Target: trafficking protein particle complex subunit from Hepatospora eriocheir.

Target sequence: MKSEIKEFYIVNESGNLIYSKTNKNLSKNDECILASSLTSLYEIAKEVLNSNNNSLFICMKENEISIYRTLTNLTFIFLAEGRVSENYFGKIYKKFSMCVLSNPFYNTNMTCDDFY

Starting minibinder: MSEKEKKAKYAEYVKEILVEELGIDISGKEVIIQFPPKKSKKKKKRKKYIKFKPSDDEIIVDTN

All structures and binding outcomes were computed predictions, not measurements.

## Step 1: Y10A/V14M

The Y10A/V14M changes were predicted to hurt binding relative to the starting design, which remained the template. In the binder's first helix, Tyr10 had hydrogen-bonded to the backbone of target Leu41 and rested against Leu41, Ile44, Ala45 and Val48. Binder Val14 had touched target Leu41 and Ile58. The variant could not be placed reliably. Losing the ring and hydroxyl was a plausible cause, though the longer methionine may have contributed.

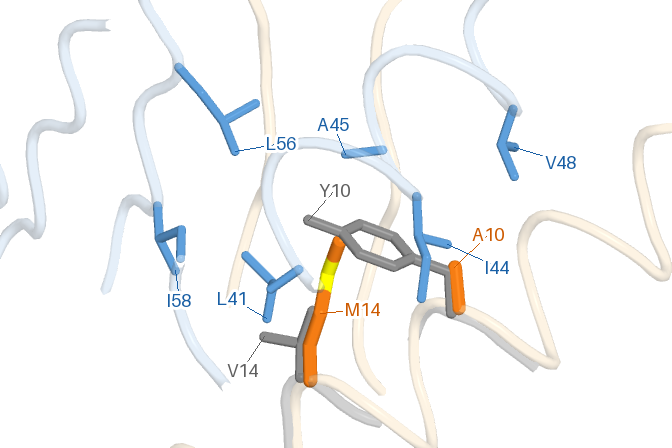
Y10A/V14M near target Leu41, Ile44, Val48 and Ile58, with old side chains gray, new ones orange and target residues blue. Each close-up shows one of several predicted models, with close polar atoms joined by dashes; the text counts only contacts that most of the models share.

## Step 2: Y10H/L22Y

Y10H/L22Y was modelled as a weaker binder than the template and was dropped. Binder Leu22, in the first helix, had made a backbone hydrogen bond to target Lys24. The new binding mode was uncertain. The smaller, more polar histidine may have suited Tyr10's hydrophobic patch poorly, or the new tyrosine may have been too bulky.

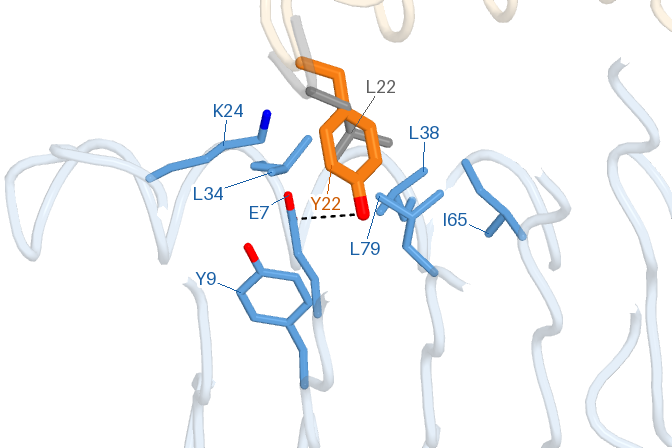
L22Y near target Glu7, Lys24, Leu34 and Leu38.

## Step 3: D57E

With D57E, predicted binding was about the same, and the template was retained. Binder loop residue Asp57 had only grazed target Leu49. The longer glutamate hydrogen-bonded to target Ser51, and binder Lys29 gained a salt bridge with target Glu62. Such polar contacts may have added little because they compete with water.

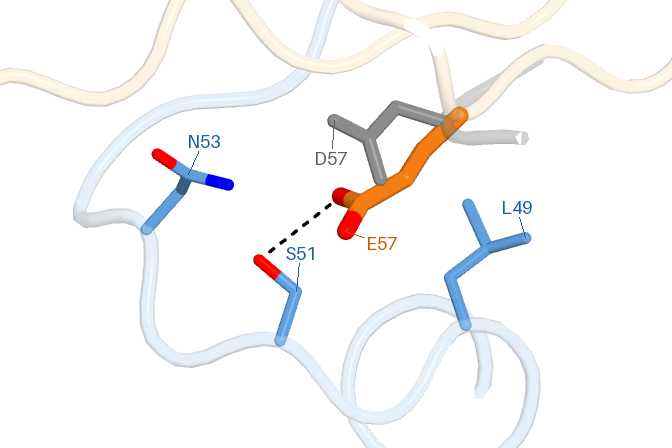
D57E near target Leu49, Ser51 and Asn53.

## Step 4: K45D/D62E

When K45D/D62E was introduced, predicted binding improved greatly, and the variant became the template. Neither loop position had a lasting target contact before or after. Elsewhere, Lys48 and Ile50 of the binder's second strand settled against target Leu49 as binder Ile59 left it, and binder Gln34 lost its hydrogen bond to target Arg83. The benefit was perhaps indirect, through better seating of that strand, and could not be assigned to either change.

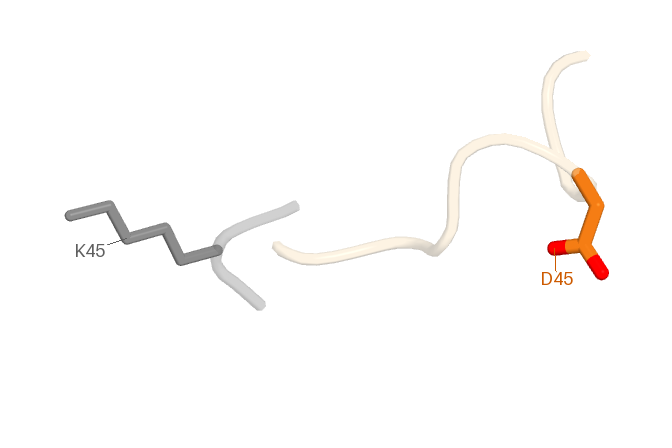
K45D, with the old binder overlaid on the new pose and no target residue close enough to draw.

## Step 5: I32L

The model suggested that I32L enhanced target recognition, and it joined the template. This position in the binder's first strand kept its backbone pairing with target Cys59. Leucine also packed against Cys59, while binder Gln34 stopped doing so. Branching one carbon farther from the backbone may have given a better fit to the small, fairly nonpolar cysteine.

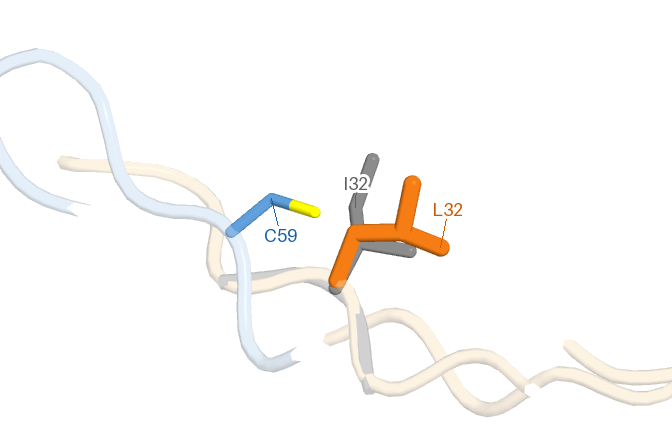
I32L beside target Cys59.

## Step 6: P54A/T63L

P54A/T63L was predicted to be highly detrimental and was discarded. Both binder loop positions gained contacts: position 54, previously unengaged, met target Met60, and position 63 went from brushing target Leu49 to lying against Leu49 and Leu56. However, the binder shifted, separating its Tyr10 from target Val48 and its Val14 from target Leu41, and breaking the hydrogen bond from its Glu21 to target Ser37. The new contacts apparently did not repay this disturbance of the helix.

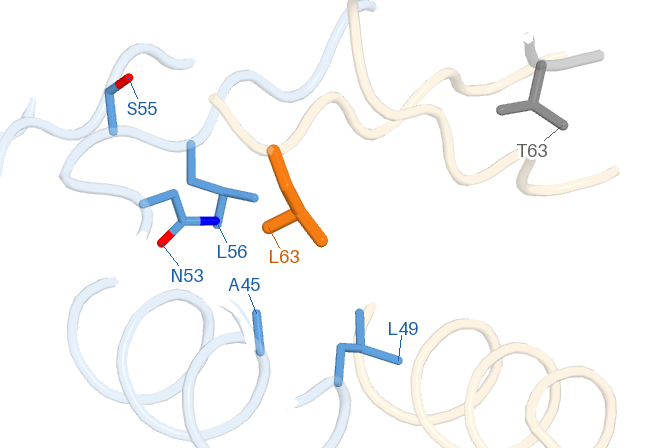
T63L near target Leu49, Asn53 and Leu56, with the old binder overlaid on the new pose.

## Step 7: I60L/V61A

The I60L/V61A changes hurt computed binding and were not kept. Neither loop position engaged the target consistently in either design, but binder Lys48 lost its packing against target Leu49. The original side chains may have helped to support the second strand.

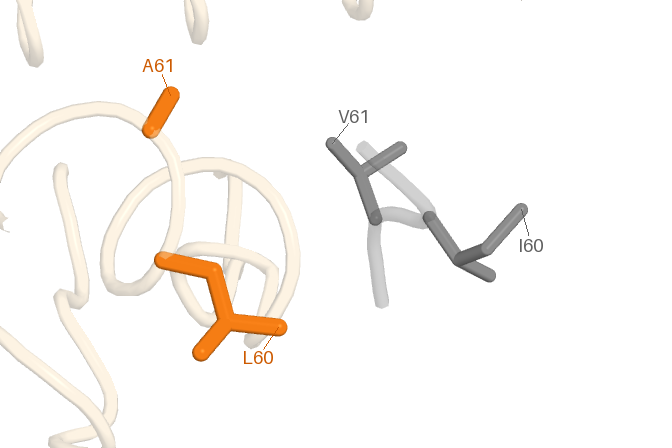
I60L/V61A, with the old binder overlaid on the new pose and no target residue within drawing range.

## Step 8: Y49W

Y49W was modelled as about as effective as the template, which stayed in place. At this position in the binder's second strand, both rings only skimmed target Leu49, so the larger one added no evident packing.

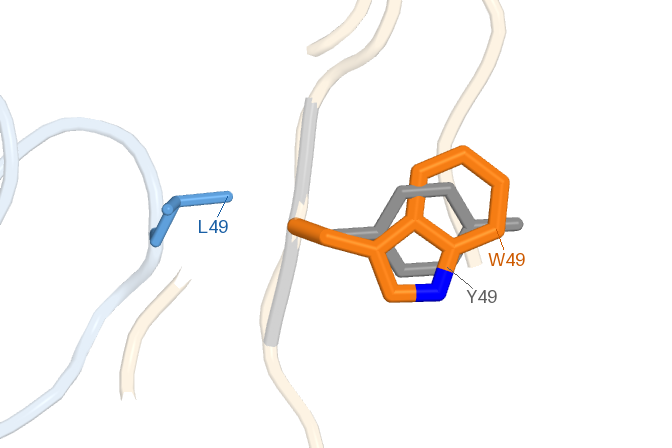
Binder change Y49W beside target Leu49.

## Step 9: M1P

With M1P, the design was expected to bind far worse and was set aside. Neither residue at the binder's N-terminus held a target contact, yet the pose moved. Binder Ile26 and Val31 left target Met60, and binder Glu21 lost its bond to target Ser37, while new contacts included binder Leu22 with target Ile65. The contacts did not explain why this change moved the binder.

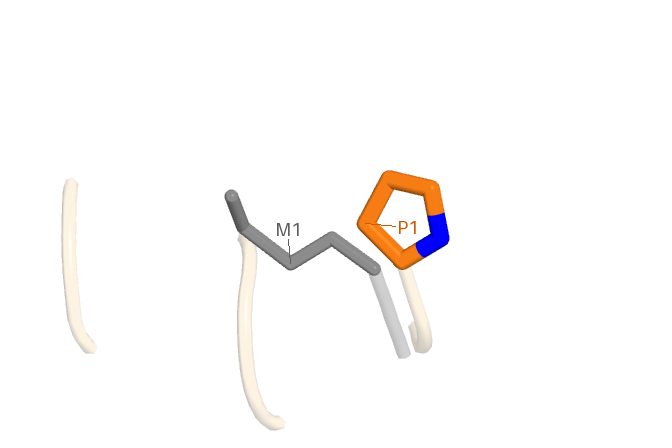
M1P, with no target residue near enough to show.

## Step 10: K7L/I33P

On introducing K7L/I33P, predicted binding declined sharply, so the template stood. In the binder's helix, Leu7 touched target Val48 as lysine had. In its first strand, Pro33 lost the contacts that isoleucine had made with target Leu56 and Ile58. The binder slid, and its Ile60 paired with the backbone of target Cys59. Proline lacks a backbone NH and fits strands poorly, making it the likelier cause, although it was not tested alone.

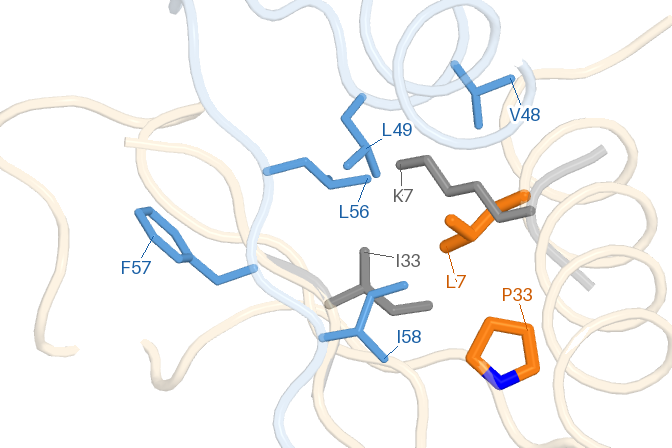
K7L/I33P near target Val48, Leu56 and Ile58.

## Step 11: T63L

The model suggested that T63L alone severely hindered recognition, and it was rejected. Where binder Thr63 had scarcely reached target Leu49, leucine contacted target Ala45, Leu49, Asn53 and Leu56. The pose shifted with the same helix losses as in step 6, so P54A was not needed for that damage. Leucine may have competed for the surface already used by binder Phe35.

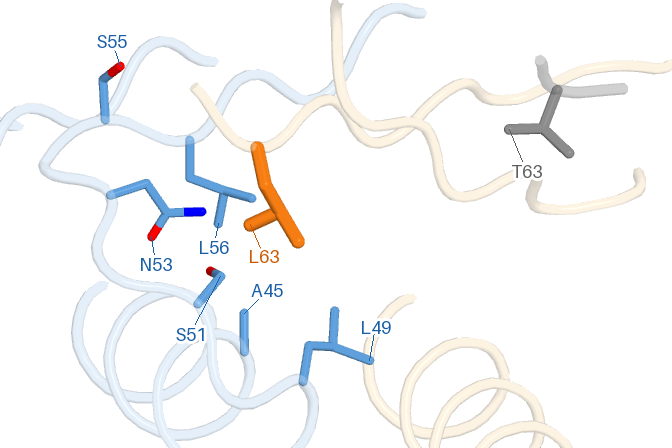
T63L near target Ala45, Leu49, Asn53 and Leu56, with the old binder overlaid on the new pose.

## Step 12: Q34W/K48Y

Q34W/K48Y was predicted to be detrimental and was left out. In the binder's first strand, Trp34 kept the backbone pairing with target Phe57 and added packing against Phe57 and Arg83. Binder Tyr48 still touched target Leu49 but lacked lysine's hydrogen bonds to the backbone of Leu49 and Asn50. A flexible amine suits backbone carbonyls, and its loss may have outweighed the extra packing, though the changes were not separated.

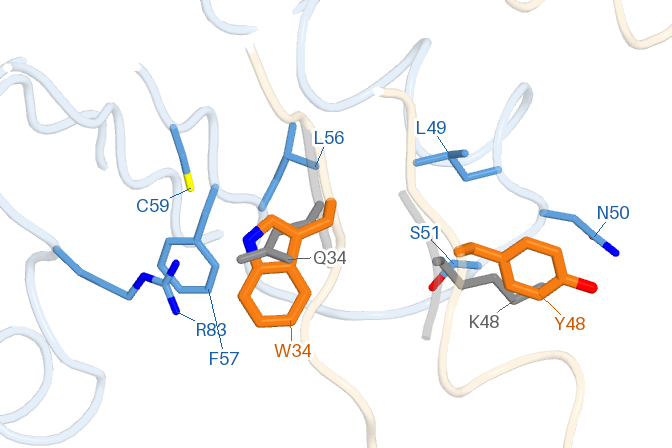
Q34W/K48Y near target Leu49, Asn50, Phe57 and Arg83.

## Step 13: L32Y

The L32Y change hurt predicted binding, so leucine stayed. Tyrosine preserved the strand's backbone bond to target Cys59 but lost the packing against it. As with the original isoleucine, the absence of that contact plausibly explained the disadvantage.

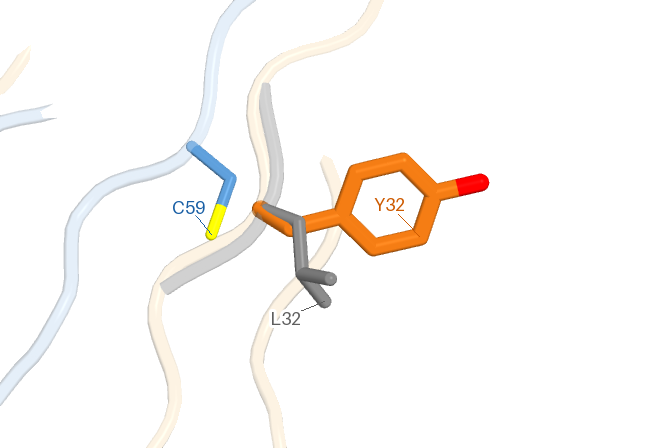
L32Y beside target Cys59.

## Step 14: D57E

Retried on the current template, D57E gave about equal modelled binding and was not adopted. This time neither acidic side chain maintained a target contact, consistent with a peripheral loop position.

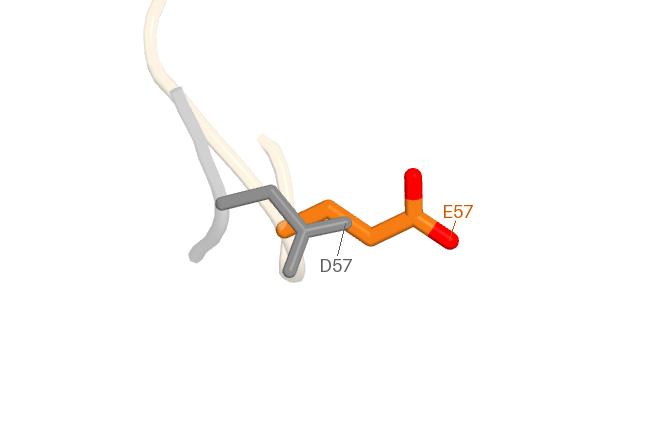
D57E, with no target residue close enough to draw.

## Step 15: F35L

With F35L, expected binding was about the same, and the template was unchanged. Phe35, in the binder's first strand, had touched target Ala45, Lys46, Leu49, Ser51, Asn53, Ser55 and Leu56. Leucine kept only Ala45, Leu49 and Leu56, and binder Ile33 lost contact with target Leu56. The nonpolar part of this pocket therefore seemed to matter most.

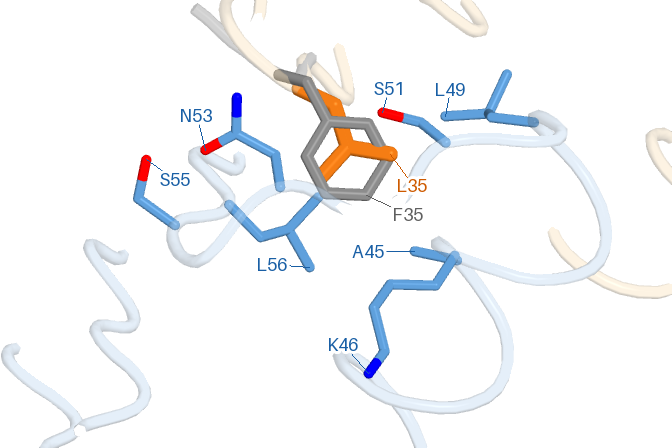
F35L among target Ala45, Lys46, Leu49, Asn53 and Leu56.

## Step 16: Y13T/K48Y

When Y13T/K48Y was introduced, computed binding fell steeply, and the pair was dropped. Tyr13 in the binder's helix had covered target Ser40, Leu41 and Ile44, whereas threonine reached only Ile44. Binder Tyr48 lay against target Ala45, Val48 and Leu49 without lysine's hydrogen bonds, and the binder adopted a different pose. Either loss could have contributed.

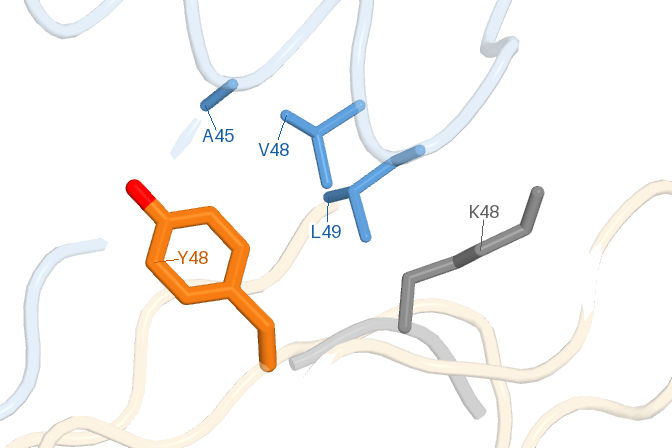
K48Y near target Ala45, Val48 and Leu49, with the old binder overlaid on the new pose.

## Step 17: L22H/E30L

The model suggested that L22H/E30L greatly hindered recognition, and it was not carried forward. Binder His22 kept leucine's contacts with target Lys24 and Leu34 and added a hydrogen bond to target Glu7. Binder loop position 30 lost its faint contact with target Cys59 and Met60. Binder Leu18 and Ile26 also came away from target Met60, and binder Val14 from target Leu41. This loosened hydrophobic packing probably outweighed the new bond, whichever change caused it.

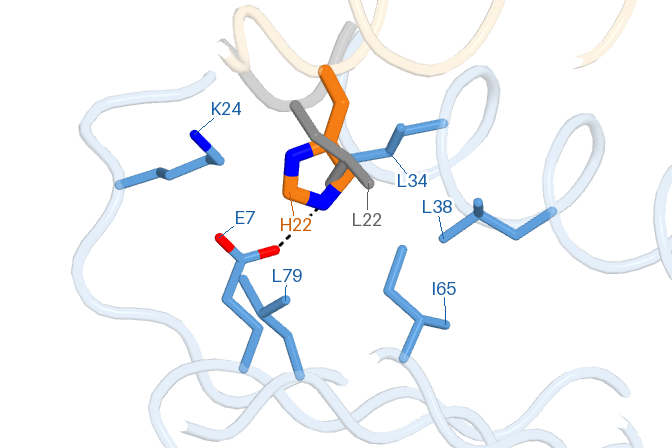
L22H near target Glu7, Lys24 and Leu34.

## Final design

The best design came from step 5 and carried I32L/K45D/D62E. It was predicted to bind far better than the start, with a confidently modelled interface.

Final sequence: MSEKEKKAKYAEYVKEILVEELGIDISGKEVLIQFPPKKSKKKKDRKKYIKFKPSDDEIIVETN

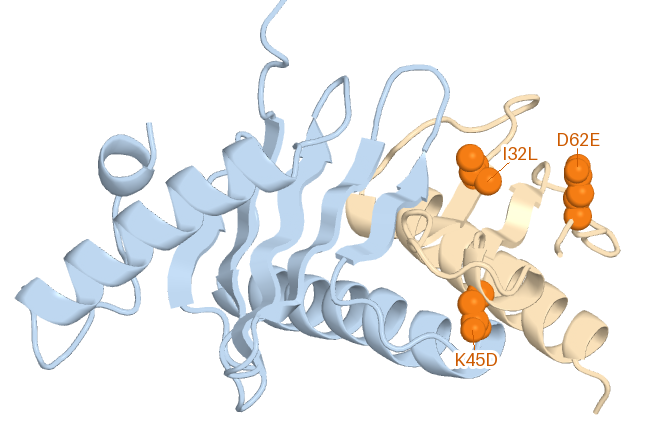
The final complex, with the target pale blue, the binder pale orange and the I32L/K45D/D62E side chains as orange spheres.

## What the target wanted

The predictions favored a binder helix laying Tyr10, Tyr13, Val14 and Ile17 around target Leu41, with binder Glu21 hydrogen-bonded to target Ser37. Aliphatic side chains at binder positions 18, 24, 26 and 31 covered target Met60. Alongside, binder positions 32 and 34 paired with the backbone of target Cys59 and Phe57. In that binder strand, leucine was preferred to isoleucine or tyrosine at 32, Ile33 supplied hydrophobic packing, and either phenylalanine or leucine served at 35. Binder Lys48 and Ile50 covered target Leu49, with the lysine also bonding to the target backbone. That packing appeared with binder Asp45 and Glu62 together.

The predictions disfavored proline at binder position 1 and leucine at 63. They also went against paired changes that shrank the helix tyrosines, put proline in the first strand, replaced binder Leu22 or Lys48, or altered binder Ile60 and Val61, though individual blame remained uncertain. Extra contacts brought no predicted benefit when they came with a displaced helix or looser hydrophobic packing.